The starting design is a 121-residue nanobody modelled against bacterial molybdopterin-guanine dinucleotide biosynthesis protein A, with CDR2 resting on a helical patch and CDR3 lying along the neighbouring strands. The structures and outcomes here are all computed, not measured, so read any effect on binding as a prediction.

Target sequence: MHRIIEIKPLENFKVWLKFSDGVEGTIDLSDIAGKGVFASFNDPKYFHAVFIDPATHTLAWPGGIDLCPDSLYTEITGVEIHSQLTHA

Starting nanobody: QWQLVESGGGLVQAGGSLRLSCTASGFPSDDLPFAWYRQTAGNEREWVAFIADDGLALYAKSVKGRFTISRDNAKNTVYLQMNSLKPEDTAVYYCATIDTSEDNPNRQLYWGQGTPVTVSS

Structure prediction before any mutation:
Amino acid sequence: MHRIIEIKPLENFKVWLKFSDGVEGTIDLSDIAGKGVFASFNDPKYFHAVFIDPATHTLAWPGGIDLCPDSLYTEITGVEIHSQLTHA
Amino acid sequence: QWQLVESGGGLVQAGGSLRLSCTASGFPSDDLPFAWYRQTAGNEREWVAFIADDGLALYAKSVKGRFTISRDNAKNTVYLQMNSLKPEDTAVYYCATIDTSEDNPNRQLYWGQGTPVTVSS
């Protein structure tokens, strides 16, 4: 599983992240913001309280919301994790 | 350098109240978010409440309406007022914050030592 080591919340439901292998990019969470368990993302102070979970190295918010690092990695690189083993 | 110190825990009968405090030192805390978590033996820490720098507060369903999180930035202190306590609220309560500064993008949680709360039936 890919490990997140740096994050920066941005405006408009975006978060910049960096992984331990040096991959970095910005994800856009506007498609989930405000829906279901993500309802509190519409509160900017809550969205900007994002952190790296120290046990799992996931993108996390207070209240137990987290996002899978492998899914975020795929979104940033545009390539499935198994497909990345065939190129750099 | 960064330190969080929880206090105010203790033994209380069901239906009673306690007020926990979390005092921050070694960093400017008035623009940081804070949260309270709790942990029972053999379990992962469970989120209880969140407060933003401007006072926006959110609560876990299990405590909503009974607990109130607040902050006093002049004292670098965050509070958790716990009313109508139940035996299932028995736990060690931890204060947490996140360094949201641009200089520290690793955004890891900082934890206090914890303050134990026991609610007897």

Numbering is sequential along each chain, with no antibody scheme. In the binder's CDR2, Phe50 sits against target Tyr46, Ala49 and Pro62, while Leu58 meets Tyr46 and Leu56 meets Asp43. Binder Ala52, Asp53 and Asp54 surround target Lys45, with Asp53 forming a salt bridge. Framework Trp47 covers target Pro62 and Gly63, and CDR1 Pro33 touches target Ala49.

In CDR3, Ile98, Arg107 and Leu109 gather around target Phe51. Binder Pro105 and Arg107 also make backbone-to-backbone hydrogen bonds with target Ile7 and Ile52, respectively. Every mutation below is in the binder and is made on the template, meaning the best design so far.

Round 1 tries p.Arg107Val, which ranks far lower than the start. Arginine lies against target Ile7, Pro9 and Phe51 and hydrogen bonds to the backbone of His48 and Val50. With valine, the nanobody cannot be placed reliably. A short, beta-branched side chain may fit this site poorly.

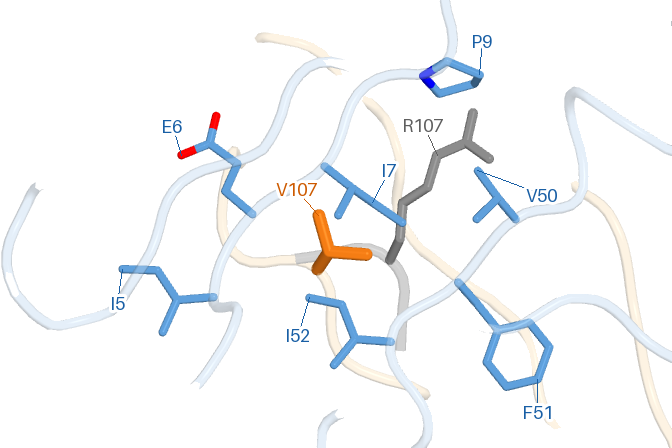
Close-up of p.Arg107Val near target Ile7, Phe51 and Ile52, with the old side chain gray, the new one orange and target residues blue. Here and below, any dashes link polar atoms that lie close in one sampled model; the text follows the consensus of the predictions, so the two can differ.

In round 2, p.Asp53Glu scores level with the template and is not kept. The longer acid loses the salt bridge and only grazes target Lys45. Perhaps negative charge near the lysine is enough without that exact pairing.

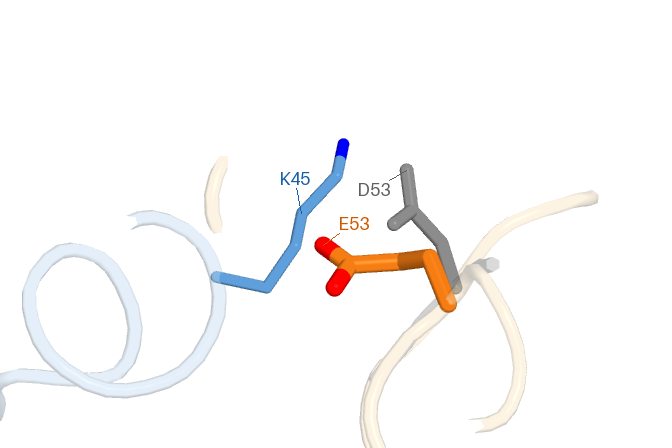
The p.Asp53Glu site beside target Lys45.

Round 3 combines p.Phe50Glu, p.Arg107Gln and p.Leu109Ile, a set expected to hurt badly. No dependable complex emerges. A charge replaces the ring beside target Tyr46 and Pro62, and two neighbours of target Phe51 change shape, so any of the three could be responsible.

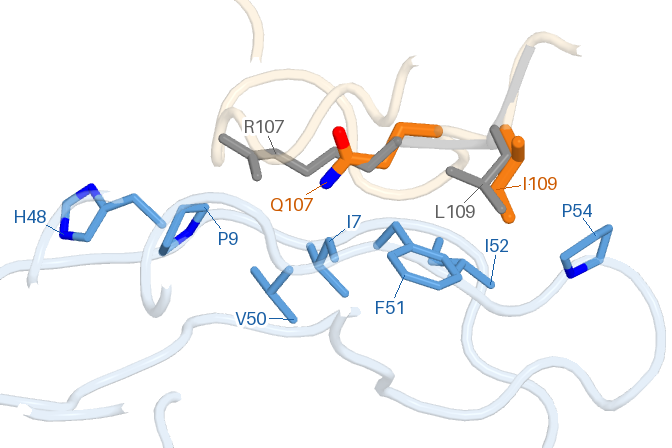
Mutations p.Arg107Gln and p.Leu109Ile, overlaid on the template's pose near target Ile7, Phe51 and Ile52.

Round 4 pairs p.Glu102Asp with p.Asn106Ser and ranks about the same, leaving the template unchanged. Either acid at 102 just brushes target Lys8. Serine keeps asparagine's faint contact with target Ile5 and Ile52 and drops the one with Glu6. These mild changes probably sit too far out to matter.

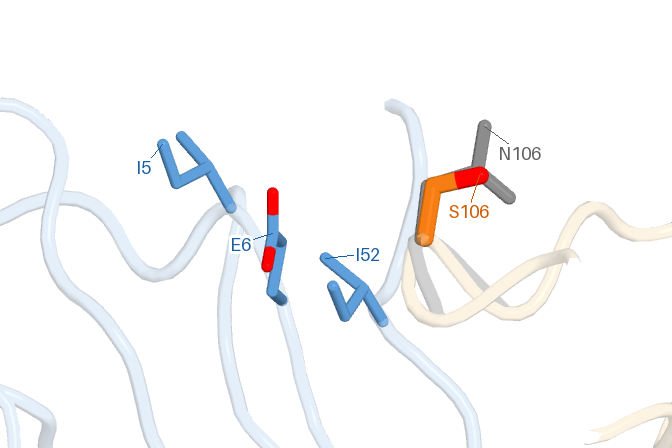
Target Ile5, Glu6 and Ile52 around p.Asn106Ser.

Round 5 brings p.Pro105Ile, p.Arg107Pro and p.Leu109Met, and scores above the template. Ile105 retains the contact with target Glu6 and the backbone bond to Ile7, and Met109 still meets target Phe51. Pro107 gives up target Pro9 and the bonds to His48 and Val50, but keeps Ile7, Phe51 and the backbone bond to Ile52.

Arginine's extra hydrogen bonds therefore look dispensable here. Proline may hold the loop in a suitable shape where valine cannot, though its effect is not isolated. All three mutations enter the template.

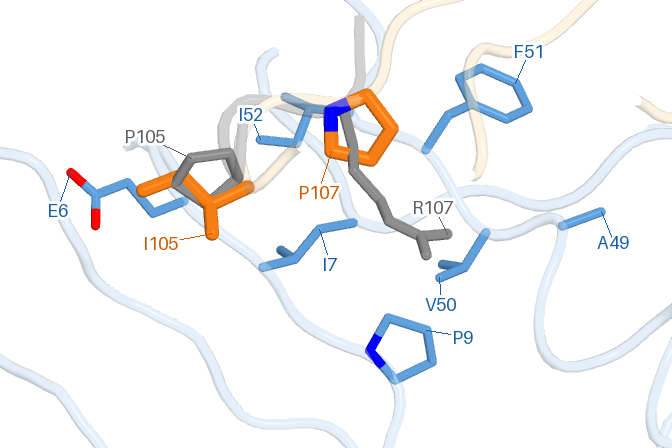
Mutations p.Arg107Pro and p.Pro105Ile with target Glu6, Ile7, Phe51 and Ile52.

In round 6, p.Glu102Trp with p.Met109His ranks far lower. The binding geometry becomes uncertain. A bulky ring replaces an acid near target Lys8, and a more polar side chain replaces the methionine on target Phe51. Either could be disruptive.

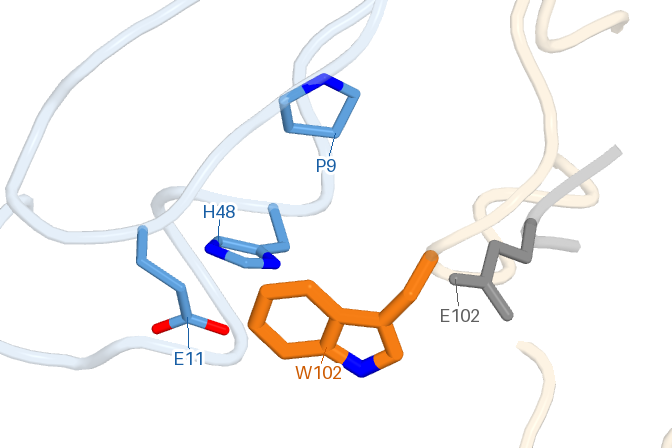
The p.Glu102Trp site with target Pro9, Glu11 and His48.

Round 7 tests p.Asp54Ile, p.Leu58Ile and p.Thr100Arg, scoring far below the template. There is no trustworthy pose to inspect. Removing an acid beside target Lys45 while adding a positive charge near His48 could be electrostatically unfavorable, and reshaping the leucine on target Tyr46 may add to the cost.

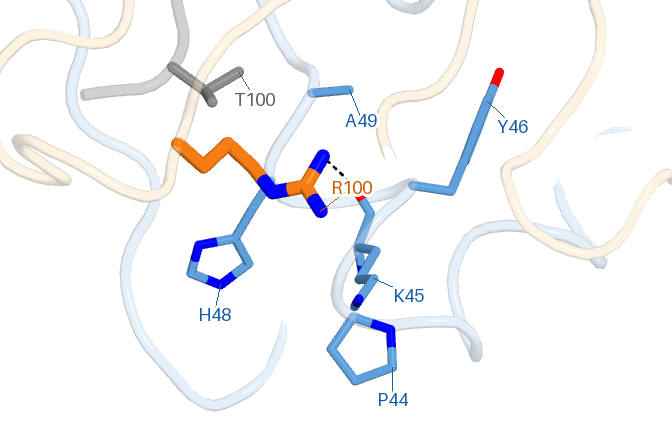
Target Lys45, Tyr46, His48 and Ala49 around p.Thr100Arg.

Round 8, p.Leu56Ile plus p.Gln108His, is expected to hurt. Ile56 has only a marginal contact with target Asp43, where leucine sat closely, while His108 skims target Phe51 and Ile52 as glutamine did. Binder Pro33 also loses its contact with target Ala49, suggesting a small shift in seating. Neither mutation is kept.

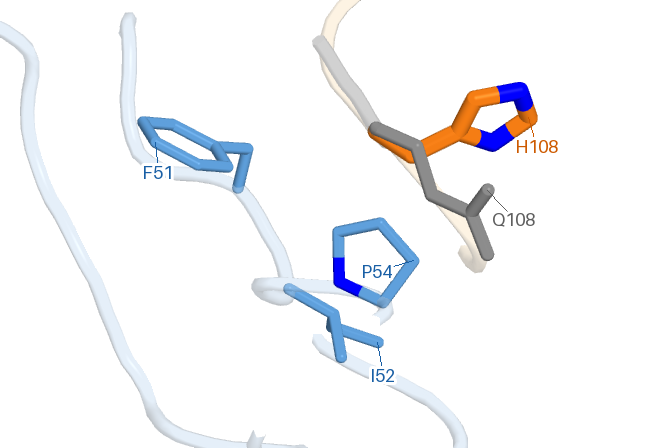
The p.Gln108His site near target Phe51, Ile52 and Pro54.

With p.Asn106Arg, round 9 roughly ties the template. Asparagine has only glancing contact with target Ile5 and Ile52, whereas arginine reaches Glu6 and forms a salt bridge. The cost of desolvating and ordering a long side chain may cancel that gain. Asn106 stays.

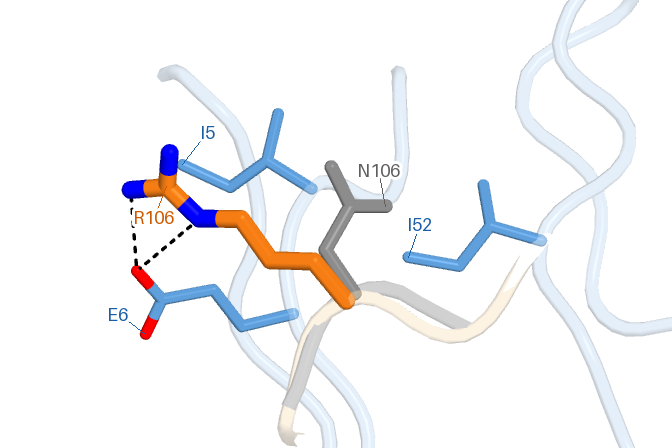
Mutation p.Asn106Arg beside target Ile5, Glu6 and Ile52.

Round 10 makes p.Ile105Pro, which ranks higher and becomes the template. Both residues touch target Glu6 and bond to the Ile7 backbone, so the contacts do not explain the difference, though proline may steady the loop. Because this restores the starting residue, the gain in round 5 appears to come from Pro107, Met109 or both.

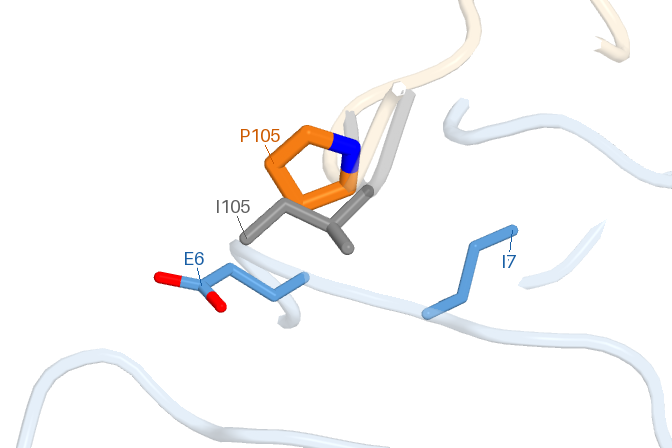
Target Glu6 and Ile7 alongside p.Ile105Pro.

Round 11 introduces p.Phe50Gln, p.Leu58Gln and p.Thr100Phe, and ranks far lower. The model finds no convincing placement. Both hydrophobic partners of target Tyr46 turn polar, which plausibly weakens that patch, but the new ring near target His48 and Ala49 could also interfere.

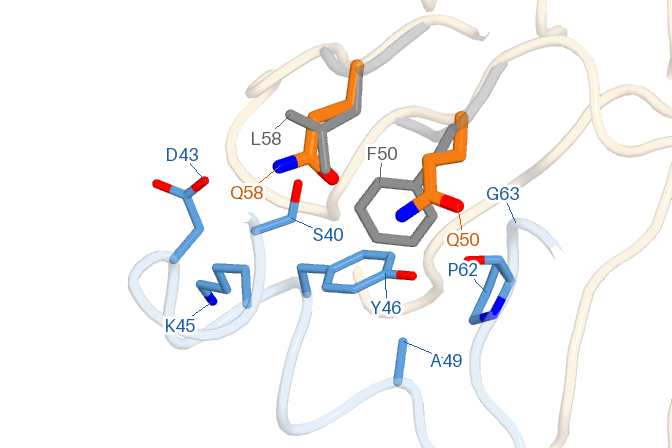
Mutations p.Phe50Gln and p.Leu58Gln, overlaid on the template's pose near target Tyr46, Ala49 and Pro62.

In round 12, p.Asp54Arg and p.Thr100Ala together are expected to hurt greatly. The pose is again unreliable. Arginine might repel target Lys45, while alanine trims a residue lightly touching target His48 and Ala49. As in round 7, positions 54 and 100 change together, so their effects cannot be separated.

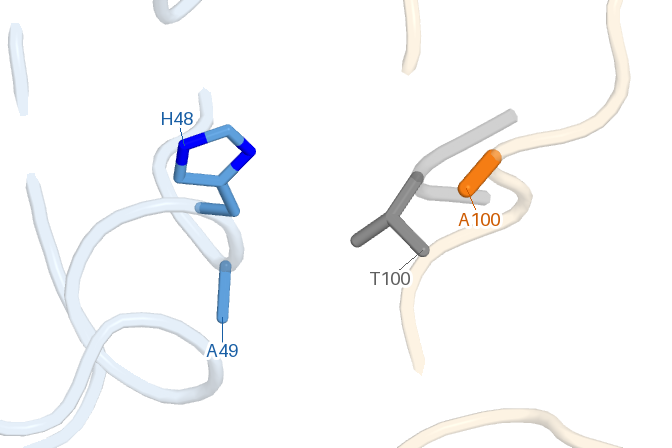
Mutation p.Thr100Ala, overlaid on the template's pose beside target His48 and Ala49.

Round 13 tries p.Met109Thr alone and scores far below the template. Methionine lies against target Phe51, and with threonine the complex is no longer well defined. Since leucine also makes this contact, the ring seems to need a hydrophobic partner with more reach than a small, polar residue offers.

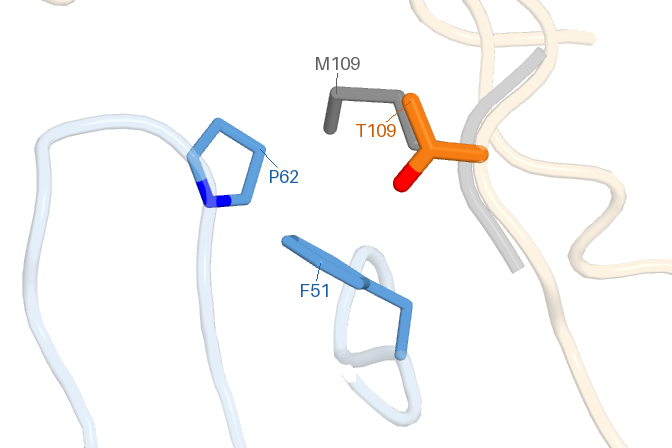
Mutation p.Met109Thr, overlaid on the template's pose with target Phe51 and Pro62.

Round 14 combines p.Pro33Val with p.Pro105Thr and ranks higher, so both are carried forward. Thr105 keeps the backbone bond to target Ile7 and adds a hydrogen bond to Glu6, which neither a proline nor an isoleucine side chain can supply. Val33 sits more loosely on target Ala49 than proline did.

Elsewhere, binder Met109 gains target Pro62, Ile98 leaves target Ala49, and Asp53 loses its close packing with target Lys45 while keeping the salt bridge. The new hydrogen bond is an appealing explanation, but either mutation could be behind the gain.

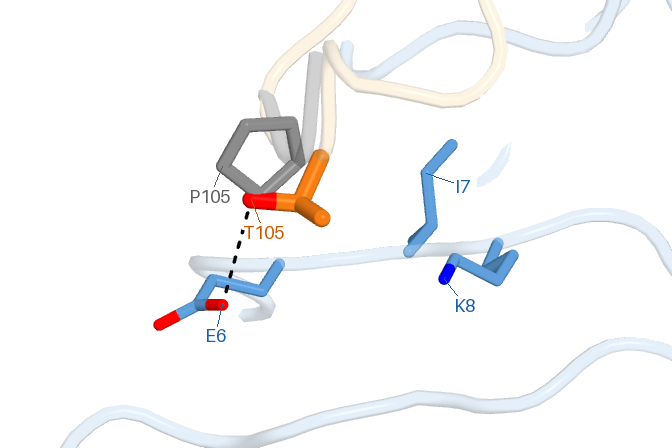
The p.Pro105Thr site with target Glu6, Ile7 and Lys8.

In round 15, p.Asp53Phe scores far below the new template. The salt bridge to target Lys45 disappears, and phenylalanine finds no lasting contact. Glutamate was tolerated in round 2 without the bridge, so the likely problem is losing the charge, adding a bulky hydrophobe, or both.

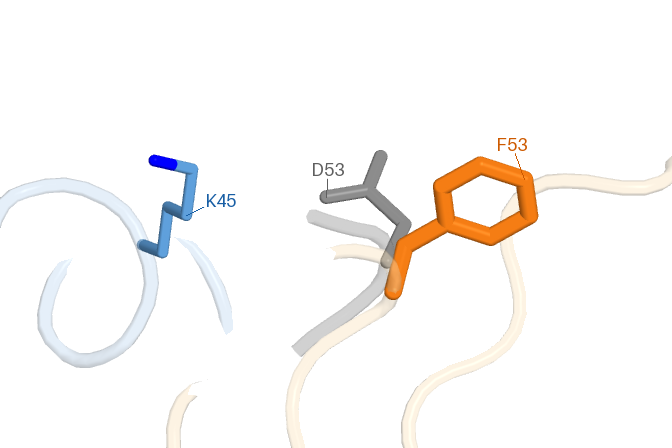
Target Lys45 next to p.Asp53Phe.

Round 16 tests p.Leu56Ile, p.Ala57Thr and p.Thr105Ile, which rank far lower. Ile56 still meets target Asp43, and position 57 stays off the interface. Ile105 keeps the backbone bond to target Ile7 but loses the hydrogen bond to Glu6. That fits a useful role for the threonine hydroxyl, although the other two mutations may share the blame.

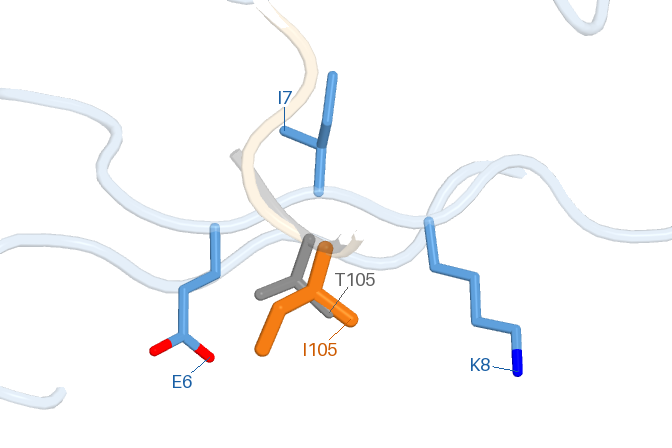
Mutation p.Thr105Ile beside target Glu6, Ile7 and Lys8.

Round 17 makes p.Leu56Tyr, which is expected to hurt and is not kept. Tyrosine rests against target Asp43 just as leucine does, so the contacts leave the drop unexplained.

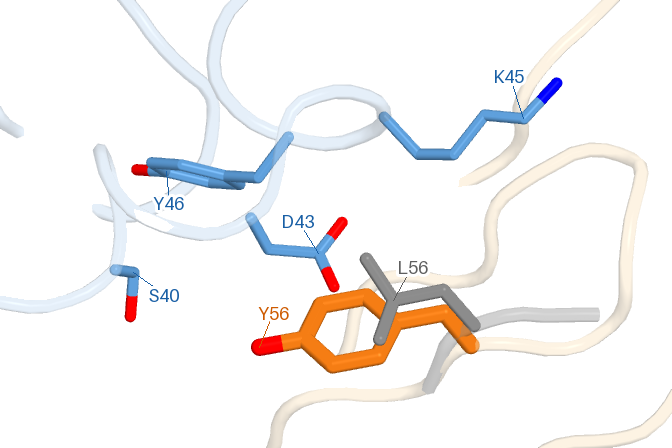
Target Ser40, Asp43, Lys45 and Tyr46 around p.Leu56Tyr.

The best design is the round 14 template, which differs from the start by p.Pro33Val, p.Pro105Thr, p.Arg107Pro and p.Leu109Met. It ranks far higher than the start, and its interface is confidently predicted.

Final nanobody: QWQLVESGGGLVQAGGSLRLSCTASGFPSDDLVFAWYRQTAGNEREWVAFIADDGLALYAKSVKGRFTISRDNAKNTVYLQMNSLKPEDTAVYYCATIDTSEDNTNPQMYWGQGTPVTVSS

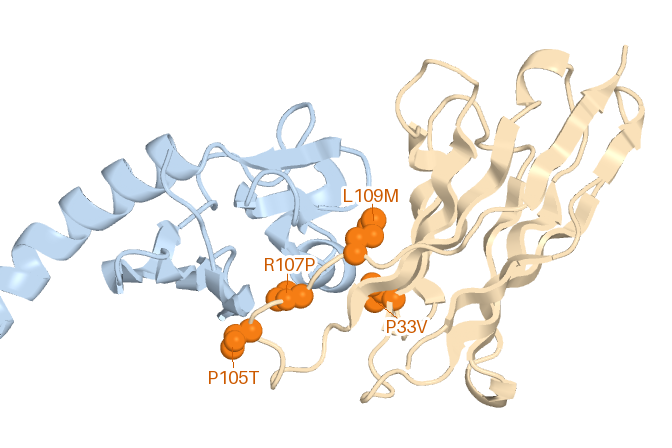
The whole final complex, with the target pale blue, the binder pale orange and side chains that differ from the start as orange spheres.

For this target, the predictions favor a CDR3 that bonds to the backbone of target Ile7 and Ile52 and surrounds Phe51 with nonpolar side chains. In the best binder, that means Ile98, proline at 107 and a long hydrophobe such as methionine at 109, with threonine at 105 offering a hydrogen bond to target Glu6.

On the helical side, they favor keeping binder Phe50 and Leu58 against target Tyr46, leucine at 56, and an acid at 53, probably also at 54, near target Lys45. The support for 50, 54 and 58 comes only from combined mutations. Framework Tyr37 and Trp47 meet target Gly63 in the final model but are never varied.

The predictions argue against valine at 107, threonine at 109, aromatic rings at 53 or 56 and, less certainly, polar residues facing target Tyr46. Mild changes at binder 102 and 106, or even a new salt bridge from 106, are expected to make little difference.